# Shaping an antibody against ClpS

The target is ClpS, the adapter protein of the ATP-dependent Clp protease, from Planctomycetia.

Target sequence: MAASDSAVAEPIVRPIAKKPAPKRPPRYNVILWDDPIHTYDYVIEMMQRLFHHSAIEALKIAEEVDMKGRAVCYTTSKEVAELKRDQIQAYGSDPHSSSPNGSMSASIEPTTA

The starting design is an antibody Fv: VH: QVQLVQSGAEVKKPGSSVKVSCKASGGDLIIYPISWVRQAPGQGLEWMGWILSFKGKTNYAQKFQGRVIITADESSNTAYMELNSLKSEDTAVYYCAKGPPLMKLGGTSIGVGGFDIWGQGTMVTVSS VL: DIVLTQTPLSLPVSLGDQASISCRSSQSLLDSNGNNYLHWYLQKPGQSPKLLIYKASNRASGVPDRFSGSGSGTDFTLKISRVEAEDLGVYFCSQTLGYPPITFGAGTKLELK

This is the structural model for those sequences.
């Protein structure tokens, strides 16, 4: 590849120092786990407040948790997923139910795509 | 916050029907139960039934089976209670109310709290 | 149907008195998690009922701490430690364990002597 600045310059292809095209960072799912003591109302409020889900999206997540025992409630970078998991686990008691252990359980996992 | 606003008072003849509306604002009614409760003049409160829009489910008190139809229109965010074959004993104030909150028990719906938001009530008078 | 029996049906008081209202259920309202599905409402003249106490002893948002609920199983009590003019009206208990139907007590009218 000549940088022919002599007669008619050809730009040298710079620099492709960073060889591999960056792979997209792995994405992580935030998993909400069911329990027998938190209400639909609690899950819906939490999904709207922590993740800004619409009412319908929050409802779908609550129903999936209820019917399947778990749901993916958000997919994001690892560091944000860890924060969101921790926010779920610190969200607190359900005022509509006696939840002596406070919050629901959450985990993260890499996406399988 | 959620608010429930009901349609105006109605005067009806025996044998006719009434349909009372309950419009929600400040939240989507699809995500919580809407109950209907009535109160005859000078009397106590009587639960008529509820609708759970997201499950497509209604549940009626046996006393009203066959006469009451509770529906919801998600596009207008409005619930309705229709009572057919009206009698003078149906003269009452009809309330819509949000609730009760639901437990998650593998698809089994159990209400665990009270009615925290009530409509203003709709007087229905049945007289000949 | 679960029957709720309130006593007294009328409770004359002076302002500043303590008031106590009883609700007895025809069957237990206690579940295996320790929740009592008994709730209290106040209906002031010309108004809709307003939730005061849910699950026997939990005050609803904005309810003053002079209101307290107690009891378990079949016997429940609402107490007002110091009656104020704004507390006058009809008090109802209600249960949400055995439905259809959700049922209410007949009411207790709190009124000035």
């Amino acid at each position: 590849m000549a940088a022919s600045d002599s007669a008619v310059a050809e730009p040298i292809v710079r620099p492709i120092a960073k060889k591999p095209a960056p792979k997209r960072p792995p994405r992580y799912n935030v998993i909400l786990w069911d329990d027998p003591i938190h209400t639909y109302d609690y899950v819906i409020e939490m999904m709207q407040r922590l993740f800004h889900h619409s009412a319908i999206e929050a409802l779908k997540i609550a129903e999936e948790v209820d019917m399947k025992g778990r749901a993916v409630c958000y997919t994001t970078s690892k560091e944000v997923a860890e924060l969101k998991r921790d926010q779920i686990q610190a969200y607190g008691s359900d005022p509509h139910s006696s939840s002596p252990n406070g919050s629901m359980s959450a985990s993260i996992e890499p996406t399988t795509a | 916050q959620v608010q429930l606003v009901q349609s105006g008072a109605e005067v009806k003849k025996p044998g006719s029907s009434v349909k009372v509306s309950c419009k929600a604002s400040g939240g989507d009614l699809i995500i919580y139960p809407i109950s209907w409760v009535r109160q005859a003049p000078g009397q106590g409160l009587e639960w008529m039934g509820w609708i759970l829009s997201f499950k497509g489910k209604t549940n009626y008190a046996q006393k009203f089976q066959g006469r009451v139809i509770i529906t919801a229109d998600e596009s207008s965010n409005t619930a309705y209670m229709e009572l057919n074959s009206l009698k003078s004993e149906d003269t009452a104030v009809y309330y819509c109310a949000k609730g009760p909150p639901l437990m998650k028990l593998g698809g089994t719906s159990i209400g665990v709290g009270g009615f925290d938001i009530w409509g203003q009530g709709t007087m229905v008078t049945v007289s000949s | 149907d679960i029957v709720l029996t309130q006593t007294p049906l009328s409770l004359p008081v002076s302002l500043g008195d303590q008031a106590s209202i009883s609700c007895r259920s025809s069957q237990s309202l206690l579940d295996s998690n320790g929740n009592n599905y008994l709730h209290w409402y106040l209906q002031k003249p010309g108004q809709s009922p307003k939730l005061l106490i849910y699950k026997a002893s939990n005050r609803a948002s904005g309810v003053p701490d002079r209101f307290s609920g107690s009891g378990s199983g079949t016997d429940f009590t609402l107490k007002i430690s110091r009656v104020e003019a704004e507390d006058l009206g009809v008090y109802f208990c209600s249960q949400t364990l055995g439905y259809p139907p959700i049922t209410f007590g007949a009411g207790t009218k709190l009124e000035l002597k």

Numbering runs sequentially along each chain. All structures and effects of mutations here come from computer prediction, not measurement.

Heavy-chain CDR-H3 does much of the work. Its L102 lies against target Y40, backbone bonded to backbone. Its K104 forms salt bridges with target D34 and D35, and the backbone of residues 105 to 107 hydrogen-bonds to target D66. Heavy-chain D28, I30, I31 and F54 cover the target's helices, while light-chain Y54 and K55 meet the target loop from P95 to S97.

Each candidate is built on, and compared with, the template, meaning the best design so far.

## 1. Heavy-chain D28F/K55N/M103Y

If we make these mutations, do we lose affinity? Yes, predicted affinity falls sharply. In the template, heavy-chain D28 touches target A55, K55 grazes target Y40 and E63, and M103 rests on target I37. The candidate has no reliable placement. Two new aromatic rings may be hard to accommodate, but we cannot single out a cause.

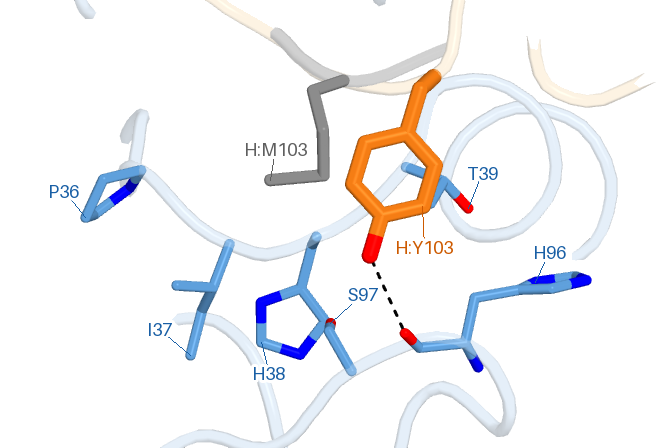
Heavy-chain M103Y near target P36 to T39, H96 and S97, with the old side chain gray, the new one orange and the target blue. In every panel, a dashed line is a polar contact in that particular model; the discussion ignores those that don't recur across predictions.

## 2. Heavy-chain F54W/L102K/G106R

How do these mutations affect binding? Very unfavourably, in the prediction, which settles on no clear pose. Heavy-chain F54, in CDR-H2, fits against target Y40, L59 and E63, and L102 also covers Y40. Enlarging one and charging the other could spoil that patch, while arginine replaces a flexible glycine bonded to target D66.

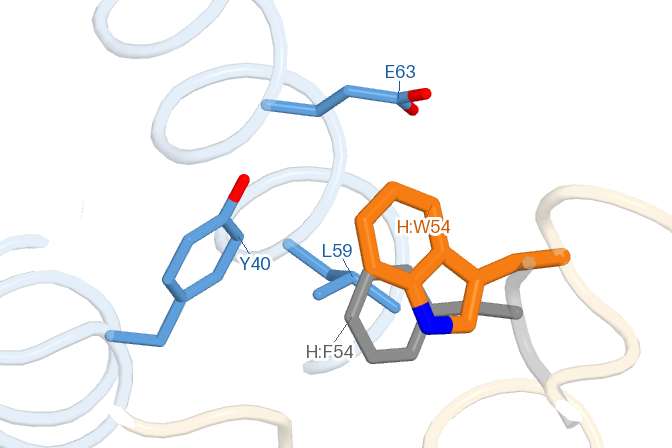
Heavy-chain F54W beside target Y40, L59 and E63.

## 3. Heavy-chain L102G/G106R and light-chain K55F

Is the binder improved by this set? It appears not; predicted binding is far worse and the pose uncertain. Glycine removes the side chain that covers target Y40, arginine again sits by target D66, and phenylalanine replaces the lysine touching target S97. A positive charge near an aspartate sounds attractive, but is no guarantee of fit.

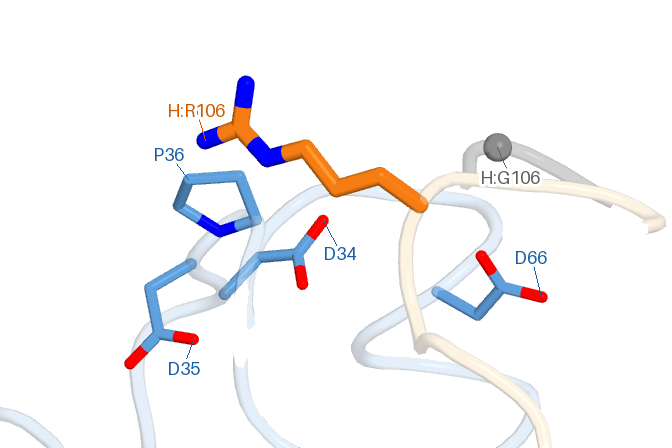
Heavy-chain G106R with target D34, D35, P36 and D66.

## 4. Heavy-chain F54M/L102M and light-chain N35G

What happens if we go with these? Modelled binding gets much weaker, with no dependable pose. Methionine is hydrophobic, but lacks the flat ring and the branch that the two heavy-chain residues present to target Y40, so shape may matter. Light-chain N35 only brushes target S98, though a glycine could loosen CDR-L1.

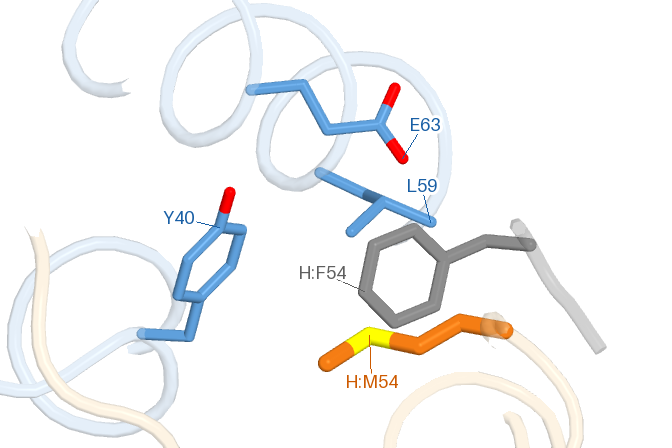
Heavy-chain F54M with target Y40, L59 and E63.

## 5. Heavy-chain P33I/V112I

Does this pair cost us affinity? Yes, predicted affinity falls, and the placement becomes unclear. Heavy-chain P33, in CDR-H1, has no lasting target contact, and V112, in CDR-H3, only skims target T39 and H96. Such slight contacts do not explain the loss.

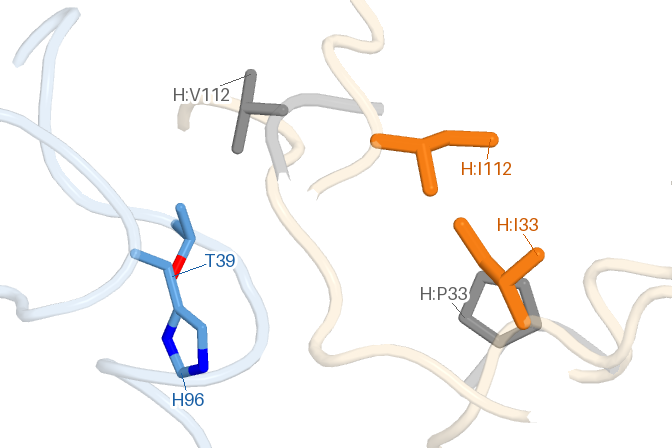
Heavy-chain V112I and P33I overlaid on the template's pose, with target T39 and H96.

## 6. Heavy-chain G106S

What is the effect of this single mutation? Unfavourable: computed binding suffers and the pose is no longer secure. Heavy-chain G106 bonds to target D66 through its backbone. Since even serine is disfavoured, the loop probably needs glycine's small size or backbone freedom, which would also fit the arginine candidates.

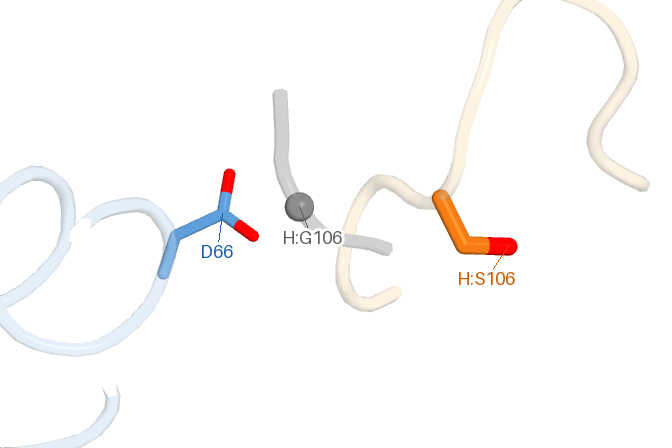
Heavy-chain G106S overlaid on the template's pose, beside target D66.

## 7. Heavy-chain I31H/G106R/G107S

Do these mutations improve the binder? It appears not; predicted binding worsens greatly, and no firm pose emerges. Heavy-chain I31 sits among target I44, A55 and L59, a nonpolar patch where histidine is probably less at home. Both glycines that bond to target D66 are also replaced, so several causes are plausible.

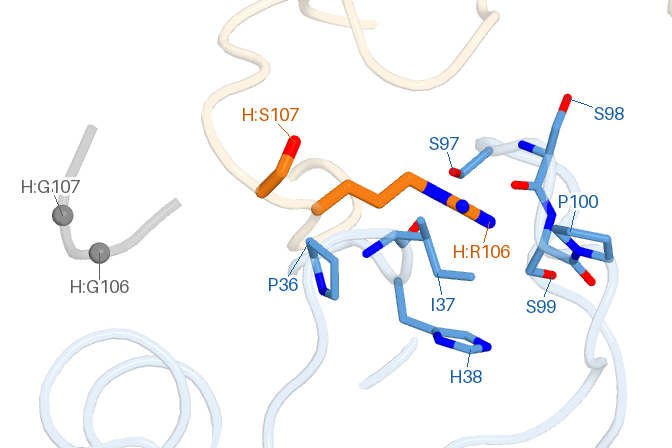
Heavy-chain G106R and G107S overlaid on the template's pose, with target P36 to H38 and S97 to P100.

## 8. Heavy-chain I31V/F54L

What becomes of binding with this pair? It is predicted to get much weaker, with the placement left in doubt. Both positions stay hydrophobic, but both shrink. They flank target L59, so together the mutations may leave the helical surface underfilled.

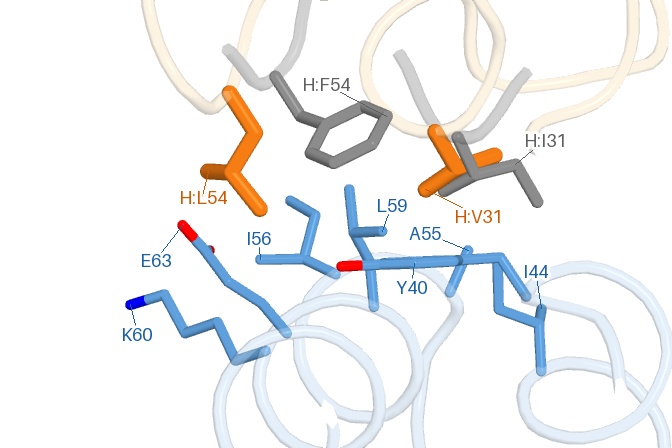
Heavy-chain I31V and F54L with target Y40, I44, A55, I56, L59 and E63.

## 9. Heavy-chain P101L/M103I and light-chain Y54W

If we make these three, do we lose affinity? No, we are predicted to gain it, and the pose shifts. Heavy-chain P101 touched target H96; L101 instead lies against Y40 and bonds to the backbone of D41, plausibly using the amide hydrogen that proline lacks. Heavy-chain residue 103 leaves target I37 and takes over L102's hold on Y40, backbone bond included. L102 moves to target H96.

Heavy-chain L105 gains side-chain contact and a backbone bond with target H38, while K104 loses its salt bridge to target D34. Light-chain W54, a framework residue, still covers target P95 and H96, without tyrosine's hydrogen bond. The credit belongs to the set, and all three enter the template.

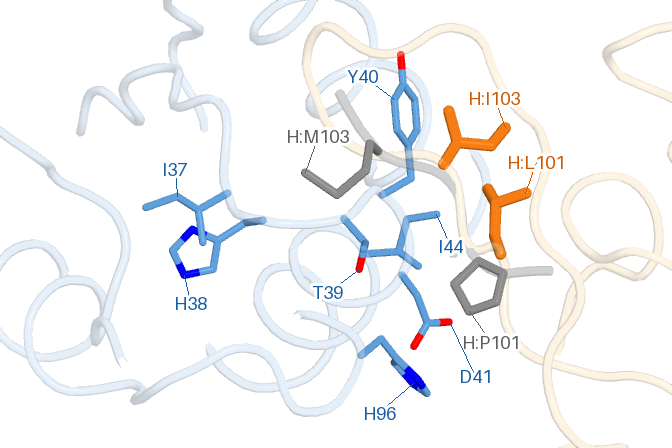
Heavy-chain P101L and M103I with target I37 to D41, I44 and H96.

## 10. Heavy-chain K104Q and light-chain Y99G

How would we characterise this pair? As unfavourable: modelled binding suffers. Heavy-chain K104 now only skirts target P36 to Y40, and glutamine adds a hydrogen bond to the backbone of I37. Light-chain residue 99, in CDR-L3, holds no contact either way. The contacts leave the loss unexplained; the lysine's charge near an acidic loop, or the tyrosine's structural support, may matter.

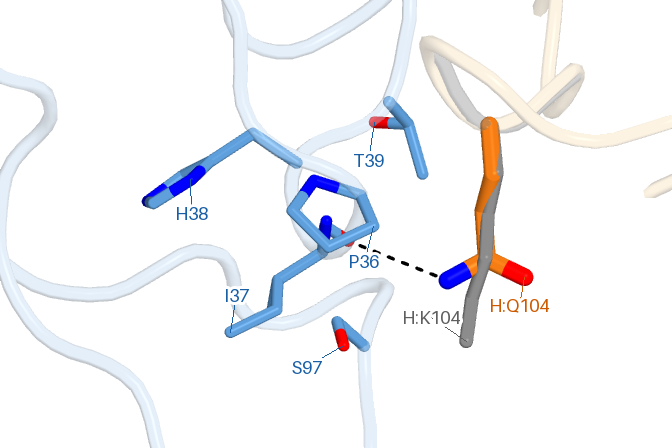
Heavy-chain K104Q with target P36 to T39 and S97.

## 11. Heavy-chain Y32Q and light-chain N35S/W54L

Is the binder better for these mutations? It appears not; computed binding is far worse, without a trustworthy pose. Heavy-chain Y32 only grazes target D41, and light-chain N35 brushes target S97 and S98. Light-chain W54 has the most contact to lose, since leucine cannot offer target P95 and H96 a broad ring, but its share is untested.

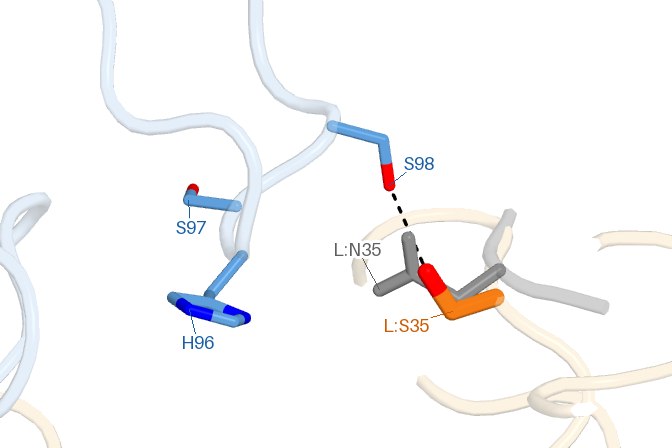
Light-chain N35S with target H96, S97 and S98.

## 12. Heavy-chain I31G/P100L/L101I

What happens to binding with this set? It weakens greatly in the prediction, and the pose is unresolved. Glycine strips away heavy-chain I31's contact with target I44, A55 and L59. Heavy-chain P100 rests against target D41 and H96; losing its rigidity, and adding a branch near the backbone at 101, may disturb the neighbouring bond to D41.

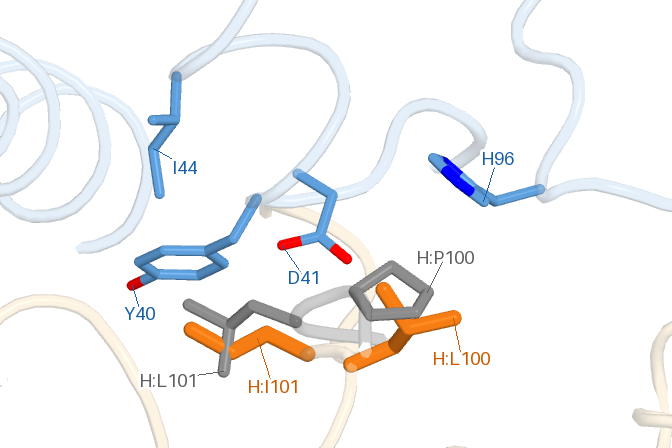
Heavy-chain L101I and P100L with target Y40, D41, I44 and H96.

## 13. Heavy-chain P33I

Do we lose affinity with this mutation alone? No, predicted affinity rises, and I33 joins the template. Neither residue holds a target contact, but target L59 passes from heavy-chain I31 to I30, suggesting that CDR-H1 adjusts. Candidate 5 also contained P33I, but with V112I and on an earlier template; either difference could account for the contrast.

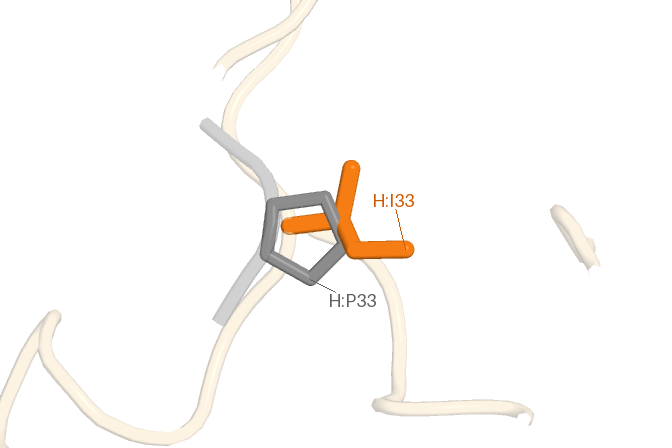
Heavy-chain P33I, with no target residue close enough to draw.

## 14. Heavy-chain G114A and light-chain G98Q

What effect does replacing these glycines have? A favourable one: modelled binding improves, and both mutations are kept. Neither position has a stable target contact before or after, and light-chain K55 even loses a hydrogen bond to the backbone of target H96. Contacts do not explain the gain; CDR-H3 or CDR-L3 may become steadier.

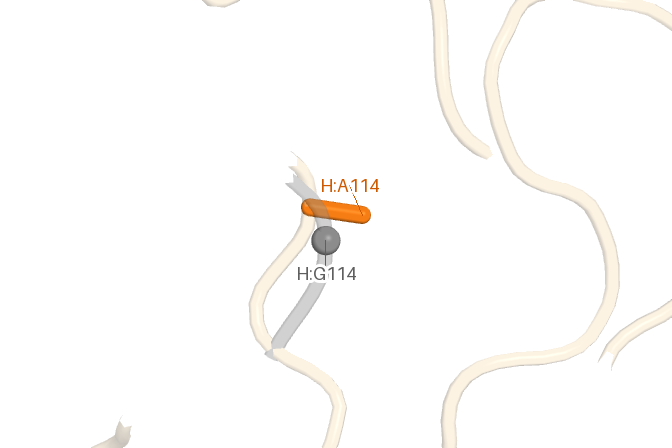
Heavy-chain G114A, with no target residue within drawing range.

## 15. Heavy-chain I30Q/L105F and light-chain Y37L

Is the binder improved by these three? It appears so: predicted binding strengthens, and all are carried forward. Heavy-chain L105 touched target H38, Y40, V43, D66 and M104. Phenylalanine gives up M104 and the backbone bond to H38, but also reaches D34, T39, A62 and V65, suggesting that its ring fills this pocket better.

Heavy-chain Q30 keeps target I56, now also touched by D28, and returns target L59 to I31. Light-chain L37 drops a faint contact with target H96. F105 is the likeliest contributor, though it is not tested alone.

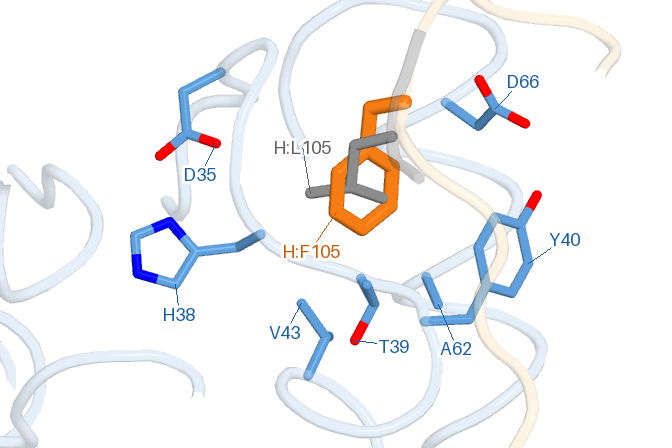
Heavy-chain L105F with target D35, H38, T39, Y40, V43, A62 and D66.

## 16. Heavy-chain I103H/F105S

What if we go with this pair? Predicted binding gets far weaker, and no convincing pose remains. Heavy-chain I103 and F105 both lie against target Y40, and both become polar. Serine would leave the pocket by target V43, A62 and V65 largely empty, while histidine may fit Y40 less well.

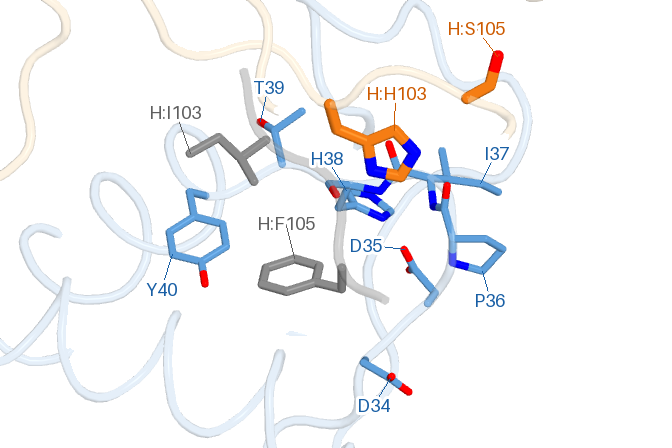
Heavy-chain F105S and I103H overlaid on the template's pose, with target D34 to Y40.

## What the target wants

The best design is candidate 15: VH: QVQLVQSGAEVKKPGSSVKVSCKASGGDLQIYIISWVRQAPGQGLEWMGWILSFKGKTNYAQKFQGRVIITADESSNTAYMELNSLKSEDTAVYYCAKGPLLIKFGGTSIGVGAFDIWGQGTMVTVSS VL: DIVLTQTPLSLPVSLGDQASISCRSSQSLLDSNGNNLLHWYLQKPGQSPKLLIWKASNRASGVPDRFSGSGSGTDFTLKISRVEAEDLGVYFCSQTLQYPPITFGAGTKLELK

It carries heavy-chain I30Q/P33I/P101L/M103I/L105F/G114A and light-chain Y37L/Y54W/G98Q. Its interface is confidently modelled, and its predicted binding is far better than the starting design's.

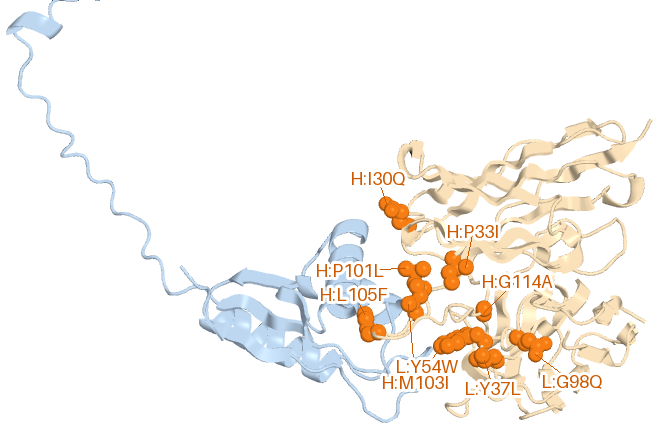
The final complex, with the target pale blue, the binder pale orange and side chains that differ from the start as orange spheres.

The predictions favour surrounding target Y40 with hydrophobic side chains. Heavy-chain L101 and I103 do this while bonding to the backbones of target D41 and Y40, and F105 puts a large ring into the pocket between the target's H38 loop and helices. Next to it, heavy-chain G106 offers its backbone to target D66.

On the helices, the predictions favour heavy-chain I31 against target I44, A55 and L59, and aromatic F54 against target Y40, L59 and E63. On the other side, light-chain W54 covers target P95 and H96, helped at H96 by heavy-chain L102, while polar light-chain N35 and K55 bond to target S98 and the P95 backbone.

Avoid a side chain at heavy-chain 106, and be wary of shrinking the hydrophobic anchors or making them polar, though that warning rests on combined mutations. Positions without target contact also deserve attention, as the predicted gain from heavy-chain I33 shows.